# Mutational analysis of a minibinder against a DUF2703 domain-containing protein

The target was a DUF2703 domain-containing protein from Nitrospinaceae.

Target sequence: MKIEFLYFKDCPGYLSTLHSLEKITADLSPRTTIEKIEITSEKQARQYRFLGSPSIRINGRDIEGGEEDLEYGLKCRIYSETGSGMPSEKLIRQALQAAGK

Starting binder sequence: NDNEELKEKIEKLIEEIKEALEEKEKELMEKAKDDPKKRRRIRRRFAGFIWMFQWYAQKAKSEDQEDYAEILEGLQRLMELIRKFAEENQ

Predicted structure:
């Protein structure tokens, strides 16, 4: 299992999301490490197909997949489930559980 | 006193960002009136800008706030992000 945490420092809330991800990963998959990837430029954002800060990928798949017309960029994102710039712990947990099957 | 100067800059920049958010989204949405996919992208991008704006604006109003320099820098970066997006998507 490969976990990537992608973020852009100017978007608030990424540290809270990282703490939630670390807590849930330690609970569900304690030997898995989290690769933390800071995105600092529009070029890097396109290279990483960065959907906005924060993003969590498990085995290369974004935890909130299924949206059309995705935009890459050096930006904050809004999670549909929460209506905010941060995913819920429920969404993170469900994604990790699905990948562990 | 340095905090008072920063507070004044922050308040002015908050009003400027509020105006830019309203003006730029409206301009881009009008240009994309016949393109539903582009309109969705614009709405999503501005929802992110608005969330970032609200976070910094709310933090600036906190009476126990000591990070005014960081708030100013974050708001300056937000304005740059808004302008750059608007220029690239005209």
């Amino acid at each position: 299992m490969k976990i990537e945490f992608l973020y852009f420092k100017d978007c608030p809330g990424y540290l809270s999301t990282l703490h939630s991800l670390e807590k849930i990963t330690a609970d569900l998959s304690p030997r898995t490490t989290i690769e933390k990837i800071e995105i600092t430029s529009e070029k890097q954002a396109r290279q990483y197909r960065f959907l906005g800060s924060p993003s969590i990928r498990i085995n290369g798949r974004d935890i909130e997949g299924g949206e059309e017309d995705l935009e890459y960029g050096l930006k904050c994102r809004i999670y549909s489930e929460t209506g905010s710039g941060m995913p819920s712990e429920k969404l993170i947990r469900q994604a990790l559980q699905a990948a562990g099957k | 006193n340095d905090n008072e100067e920063l507070k004044e800059k922050i308040e002015k920049l908050i009003e400027e960002i509020k105006e830019a958010l309203e003006e730029k989204e409206k301009e881009l949405m009008e240009k994309a009136k016949d393109d539903p996919k582009k309109r969705r992208r614009i709405r999503r991008r501005f929802a992110g800008f608005i969330w970032m704006f609200q976070w910094y604006a709310q933090k600036a109003k906190s009476e126990d706030q000591e990070d005014y320099a960081e708030i100013l820098e974050g708001l300056q970066r937000l304005m740059e992000l808004i302008r750059k997006f608007a220029e690239e998507n005209q």

All structures and outcomes described here were predicted computationally, and none was tested by experiment.

## 1. Positions 81 and 84

The first candidate carried Leu81→Val and Lys84→Ile in the binder's third helix, and it ranked lower than the starting design. Leu81 had rested against target Phe8, which the shorter valine apparently could not reach. Isoleucine lost the lysine's marginal contact with target Glu42, and binder Arg45 lost its salt bridge to target Glu71. The starting design remained the parent.

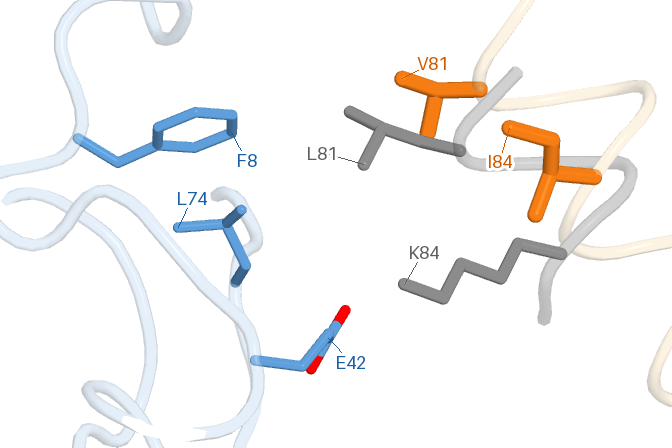
Leu81→Val and Lys84→Ile near target Phe8, Glu42 and Leu74, with old side chains in gray, new ones in orange and target residues in blue. Only one of the repeated predictions is pictured each time, with dashes for its possible hydrogen bonds; the discussion ignores those that don't recur across predictions.

## 2. Positions 37, 41 and 56

With Lys37→Arg, Arg41→Ala and Tyr56→Trp in helix 2, predicted binding was improved. Arg37 formed a salt bridge with target Asp69, which the lysine had only leaned against, while position 41 moved its contact from Asp69 to target Glu71. Trp56 exchanged the tyrosine's hydrogen bond to the target Asp10 backbone for packing against target Pro12, whose ring suits an aromatic partner. Binder Met52 lost contact with Asp10. No single mutation could be credited, and all three were carried into the new parent.

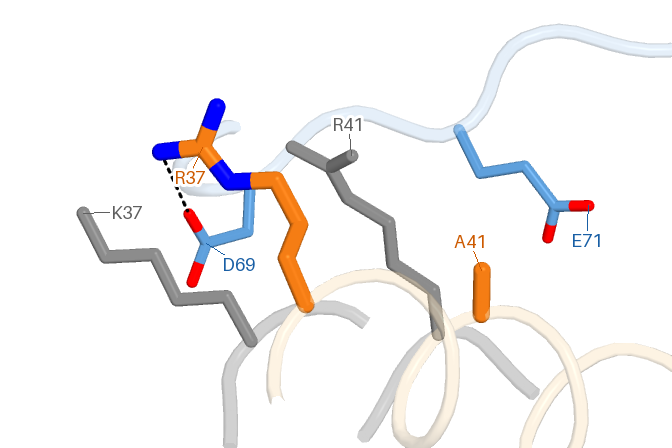
Arg41→Ala and Lys37→Arg beside target Asp69 and Glu71.

## 3. Positions 51 and 52

Trp51→Lys and Met52→Trp, in helix 2, were predicted to be strongly deleterious. The candidate could not be placed reliably on the target, so its contacts were uninterpretable. In the parent, Trp51 covered target Pro12, Ile78, Ser84, Gly85 and Met86, and Met52 lay against Pro12 and Cys76. A charged lysine probably suited this largely nonpolar patch poorly, although crowding by the new tryptophan may also have contributed.

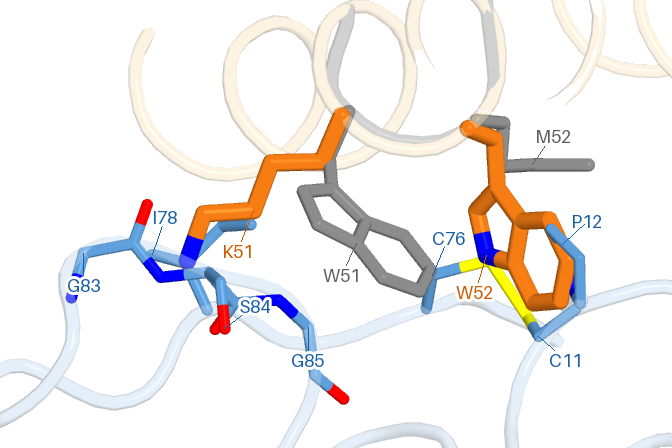
Trp51→Lys and Met52→Trp laid onto the parent's pose, near target Pro12, Cys76, Ile78, Ser84 and Gly85.

## 4. Positions 37, 40 and 45

The candidate combining Arg37→Asn, Arg40→Phe and Arg45→Pro scored far below the parent. It too lacked a trustworthy binding pose. The mutations stripped helix 2 of salt bridges from Arg37 and Arg40 to target Asp69 and from Arg45 to target Glu71. Proline, which cannot donate a backbone hydrogen bond, may also have disrupted the helix.

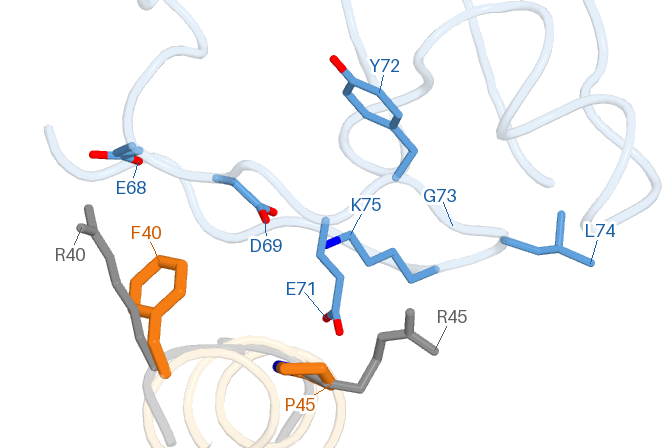
Arg45→Pro and Arg40→Phe with target Asp69, Glu71 and Lys75.

## 5. Positions 40, 41 and 45

The modelled interface deteriorated sharply with Arg40→Lys, Ala41→Gly and Arg45→Glu. Lys40 did not keep the salt bridge to target Asp69, and Gly41 lost the contact with target Glu71. Glu45 paired with target Lys75 instead of Glu71, and binder Arg44 gained contact with target Leu70, but these did not compensate. Plausibly, an extra negative charge was unwelcome near this acidic stretch, and glycine loosened the helix.

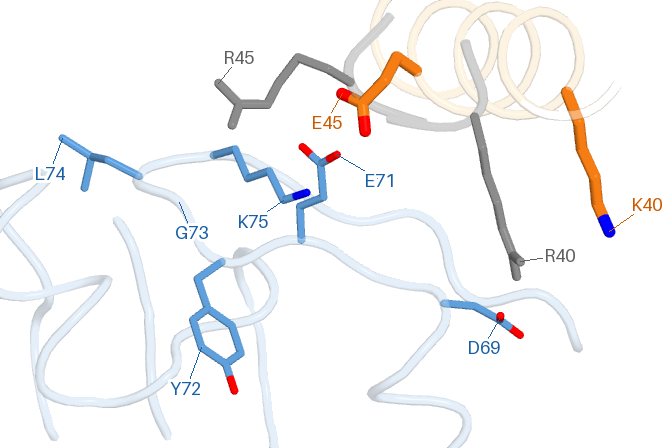
Arg45→Glu and Arg40→Lys facing target Asp69, Glu71 and Lys75.

## 6. Positions 64, 73 and 80

Asp64→Gly in a loop, together with Glu73→Asp and Glu80→Ala in helix 3, left predicted binding essentially unchanged. None of these positions engaged the target consistently before or after mutation, and the parent was retained.

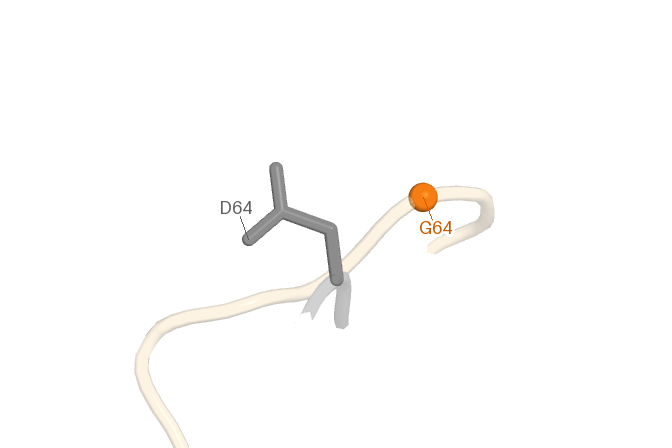
Asp64→Gly, with no target residue close enough to be drawn.

## 7. Positions 40 and 44

Arg40→Ser and Arg44→Gln, in helix 2, gave a candidate that ranked higher than the parent. Ser40 gave up the salt bridge to target Asp69 and only grazed Asp69 and Glu71. Arg44 had made little contact in the parent, whereas Gln44 hydrogen-bonded to the backbone of target Asp69 and Glu71 and to target Lys75, and lay against Leu70 and Glu71. An amide can both donate and accept hydrogen bonds, which probably suited this mixture of backbone and charged groups.

Elsewhere, binder Arg37 now formed a salt bridge with Glu71, and binder Leu81 reached target Asp10. The two mutations were not tested separately, and both passed into the new parent.

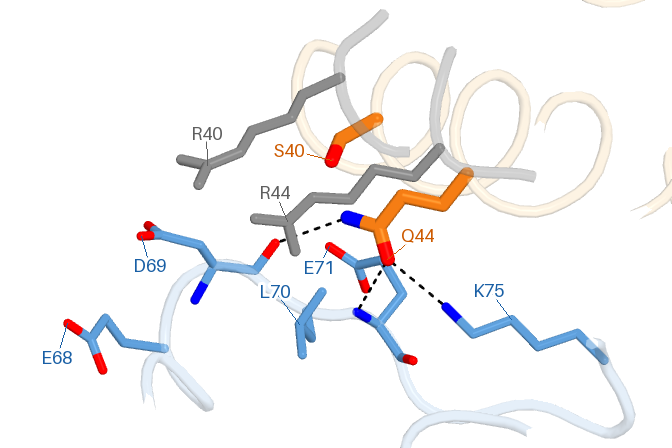
Arg44→Gln and Arg40→Ser alongside target Asp69, Leu70, Glu71 and Lys75.

## 8. Positions 48, 55 and 77

Predicted binding was greatly reduced by Gly48→Ala and Trp55→Phe in helix 2 with Arg77→Met in helix 3. Ala48 pressed against target Cys76, which glycine had only skimmed. The smaller ring of Phe55 kept target Pro12 but lost Gly13, and the uncharged Met77 touched target Asp10 without a salt bridge. Binder Gln44 also lost packing with target Glu71 and its bond to Lys75, and binder Arg45 lost the parent's salt bridge to target Glu42, suggesting a disturbance that spread along the helix.

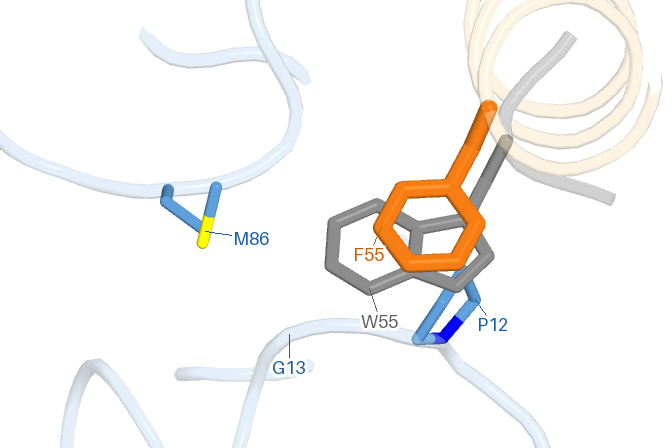
Trp55→Phe near target Pro12, Gly13 and Met86.

## 9. Positions 34, 76 and 85

The loop mutation Asp34→Asn and the helix 3 mutations Gln76→Arg and Phe85→Tyr were together predicted to be neutral. Neither the old nor the new side chains made lasting contact with the target, and the mutations were not kept.

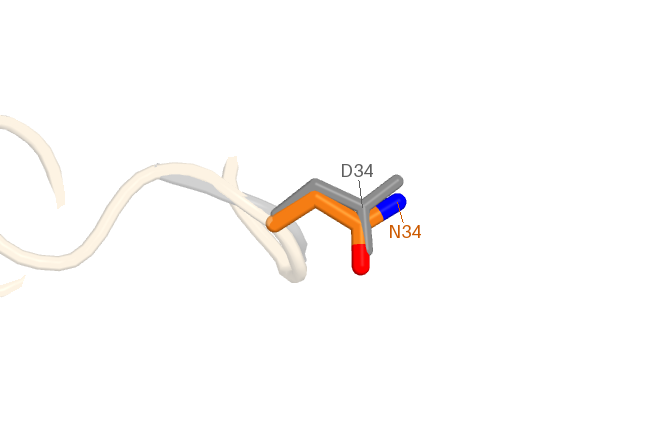
Asp34→Asn, with no target residue within drawing distance.

## 10. Positions 37, 44 and 81

Arg37→Gln, Gln44→Ser and Leu81→Val produced a candidate that ranked far lower than the parent. Gln37 lost the salt bridge to target Glu71. Ser44 still hydrogen-bonded to target Lys75 but seemed too short to reach the backbone of Asp69 and Glu71. Val81 only brushed target Phe8 and Asp10, echoing the first candidate, although valine was never tested alone.

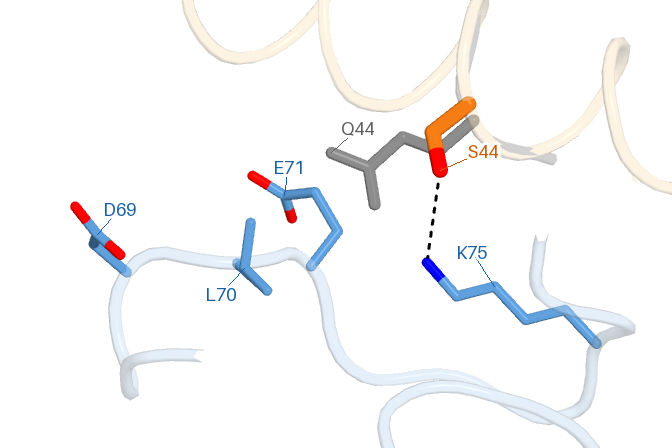
Gln44→Ser with target Asp69, Leu70, Glu71 and Lys75.

## 11. Positions 31 and 35

With Lys31→Ala in helix 1 and Asp35→Asn in the following loop, the candidate scored level with the parent. Both sites stayed clear of the target, which probably explains why their charges were dispensable. The parent was kept.

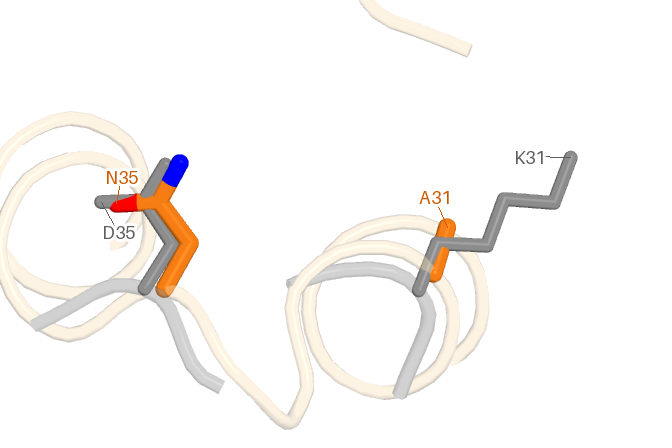
Lys31→Ala and Asp35→Asn, with no target residue near enough to be shown.

## 12. Positions 48, 77 and 81

Gly48→Ile, Arg77→His and Leu81→Tyr caused the modelled interface to deteriorate markedly. Several contacts were nevertheless gained: Ile48 met the target's Cys76, Arg77 and Ile78, Tyr81 added a hydrogen bond to target Asp10, and binder Trp55 reached target Met86. However, His77 lost the salt bridge to Asp10, binder Arg37 and Ala41 lost target Glu71, and binder Gln44 lost target Leu70. As in candidate 8, a side chain at position 48 may have wedged helix 2 away, but both candidates also lacked the binder's Arg77.

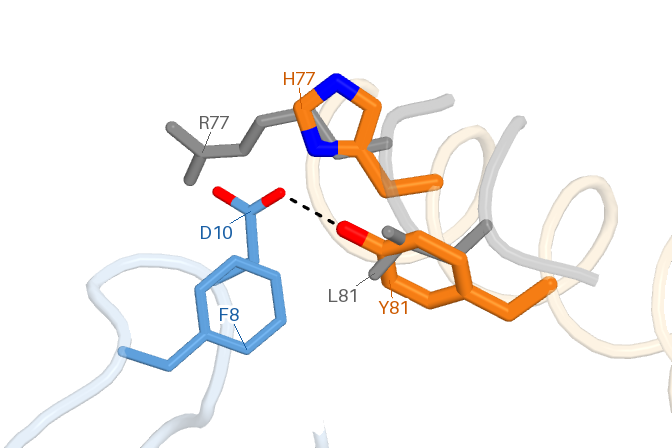
Leu81→Tyr and Arg77→His beside target Phe8 and Asp10.

## 13. Positions 41, 44 and 51

The helix 2 mutations Ala41→Leu, Gln44→Trp and Trp51→Leu were predicted to be highly deleterious. The binder shifted on the target. Leu41 still touched target Glu71, but Trp44 lost the glutamine's hydrogen bonds and joined Leu51 and binder Ala47 against target Ile78. Leucine retained nothing else of the patch Trp51 had covered, suggesting that hydrophobicity without a broad ring was insufficient. The salt bridges of binder Arg37 and Arg45 disappeared, as did the contact of binder Met52 with target Pro12.

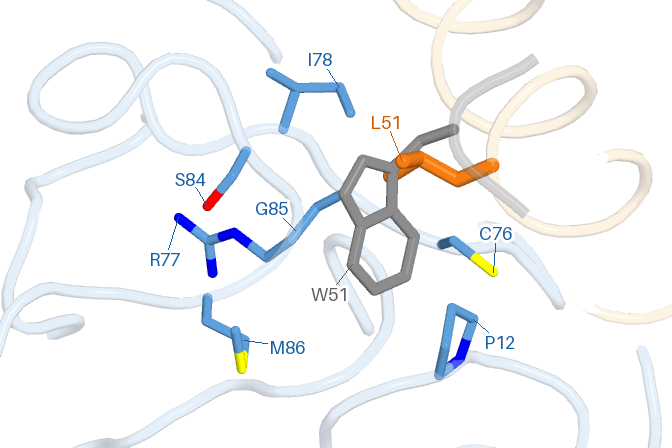
Trp51→Leu with target Pro12, Ile78, Ser84, Gly85 and Met86.

## 14. Positions 37, 44 and 52

Arg37→Lys, Gln44→Val and Met52→Leu reduced predicted binding. Despite its charge, Lys37 did not hold target Glu71. Val44 touched Glu71 but had no polar group for hydrogen bonding, and Leu52 kept target Pro12 and Cys76 while losing Asp10. Binder Trp51 traded target Met86 for Cys76, and binder Trp55 lost target Gly13. A restored salt bridge between binder Arg45 and Glu71 did not offset these changes.

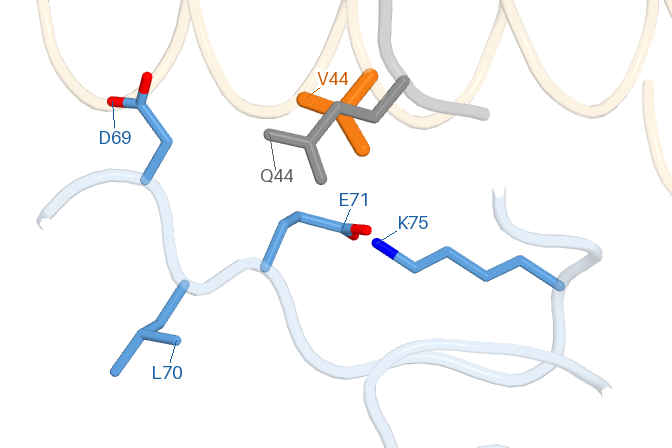
Gln44→Val near target Asp69, Leu70, Glu71 and Lys75.

## 15. Positions 19 and 83

The charge reversals Glu19→Lys in helix 1 and Arg83→Glu in helix 3 left the ranking about the same. Neither position formed a persistent contact with the target in either design, and the parent stood.

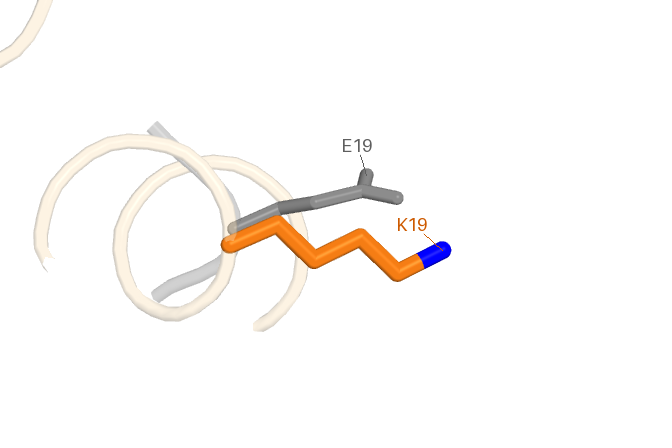
Glu19→Lys, with no target residue close enough to appear.

## 16. Positions 52 and 74

A candidate with Met52→Gln in helix 2 and Gly74→Ile in helix 3 scored below the parent. Gln52 kept the methionine's target partners, Asp10, Pro12 and Cys76, and Ile74 newly touched Asp10. Binder Trp51 and Trp56 gained hydrogen bonds to the target backbone at Pro12 and Asp10, respectively. The local contacts therefore did not explain the result. The cost may have arisen further along helix 2, where Arg37 lost its salt bridge to target Glu71 and Gln44 lost its packing there and its bond to target Lys75.

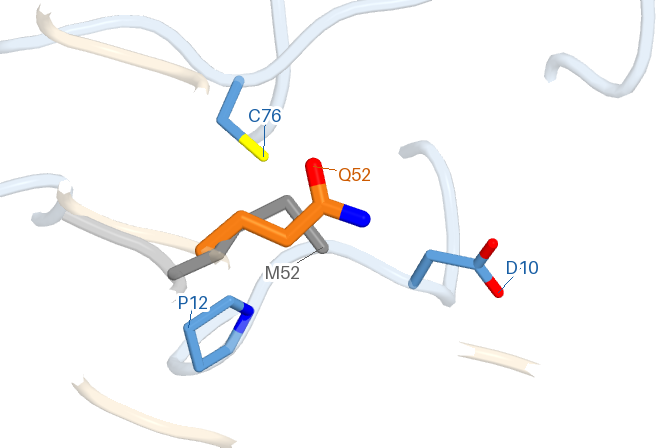
Met52→Gln with target Asp10, Pro12 and Cys76.

## 17. Positions 40, 52 and 55

With Ser40→His, Met52→Ile and Trp55→Met, the modelled interface deteriorated. His40 gained a hydrogen bond to the target Asp69 backbone and lay against Glu71. However, Ile52 lost target Asp10, and Met55, like the earlier phenylalanine, lost target Gly13. Binder Trp51 also lost target Pro12, and binder Arg77 no longer lay against Asp10. Thinner coverage of this target loop probably outweighed the gain at position 40.

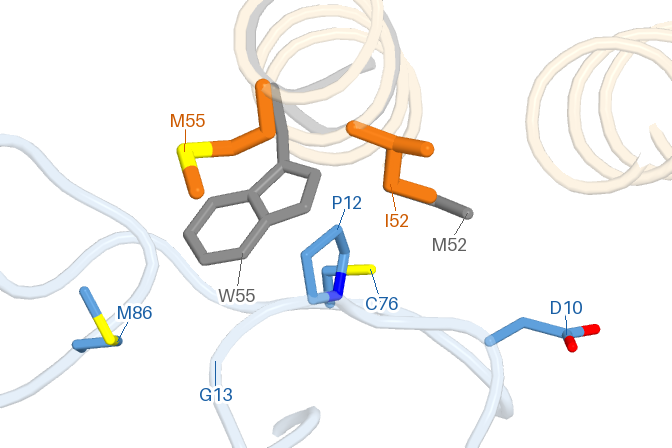
Met52→Ile and Trp55→Met near target Asp10, Pro12, Gly13 and Cys76.

## 18. Positions 44 and 77

Gln44→Asp and Arg77→Asp yielded a candidate that ranked lower than the parent. Asp44 formed a salt bridge with target Lys75 but lost the backbone hydrogen bonds, for which a carboxylate offers no donor. Asp77 replaced the salt bridge to target Asp10 with a likely repulsion between negative charges, and binder Leu81 lost contact with Asp10.

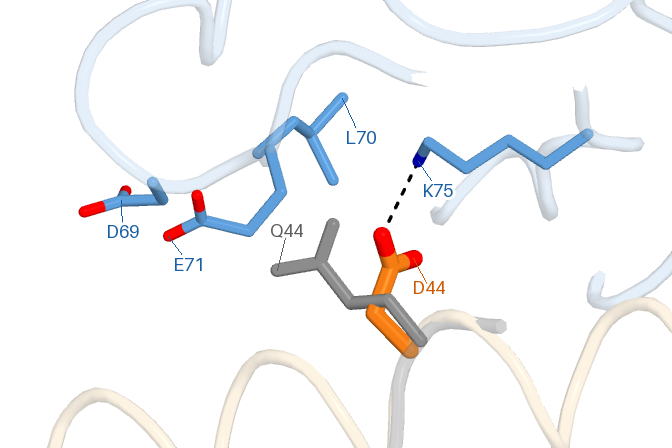
Gln44→Asp beside target Asp69, Leu70, Glu71 and Lys75.

## The final design and the preferences of the target

Candidate 7 was the best design overall, carrying Lys37→Arg, Arg40→Ser, Arg41→Ala, Arg44→Gln and Tyr56→Trp. It ranked far higher than the starting design, and its interface was predicted with confidence.

Final binder sequence: NDNEELKEKIEKLIEEIKEALEEKEKELMEKAKDDPRKRSAIRQRFAGFIWMFQWWAQKAKSEDQEDYAEILEGLQRLMELIRKFAEENQ

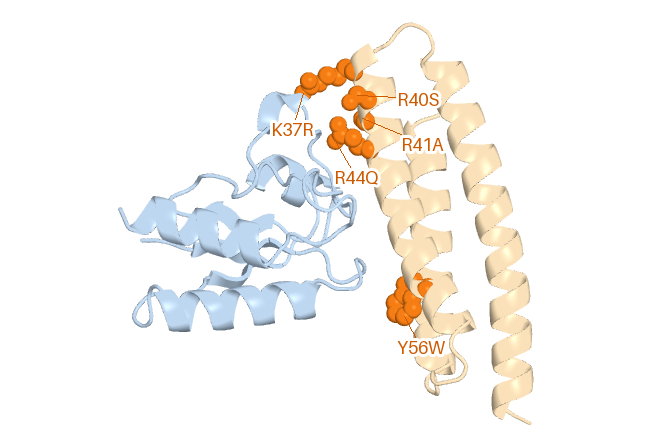
The final complex, with the target in pale blue, the binder in pale orange and the side chains that differ from the start as orange spheres.

Because mutations were always tested in groups, the preferences at individual positions remained inferences. Along the target stretch from Asp69 to Lys75, the predictions favored Gln44, whose amide could bond to both the target backbone and Lys75; candidates with serine, valine, aspartate or tryptophan there all ranked lower. They also favored Arg37 paired with target Glu71, small residues at 40 and 41, and Arg45 reaching target Glu42 and the Leu74 backbone.

Around target Pro12, they favored broad nonpolar coverage from binder Trp51 and Trp55, with the flexible Met52 extending to target Asp10 and Cys76. On helix 3, the preferred residues were Arg77, opposite target Asp10, and Leu81, against target Phe8.

The predictions argued against replacing either of these tryptophans with a smaller residue, adding a side chain at Gly48, putting proline at 45, or placing acidic residues at 44, 45 or 77. Mutations away from the interface made little difference, and new contacts did not help when those anchoring helix 2 to the target's Glu71 or Pro12 loop were lost in exchange.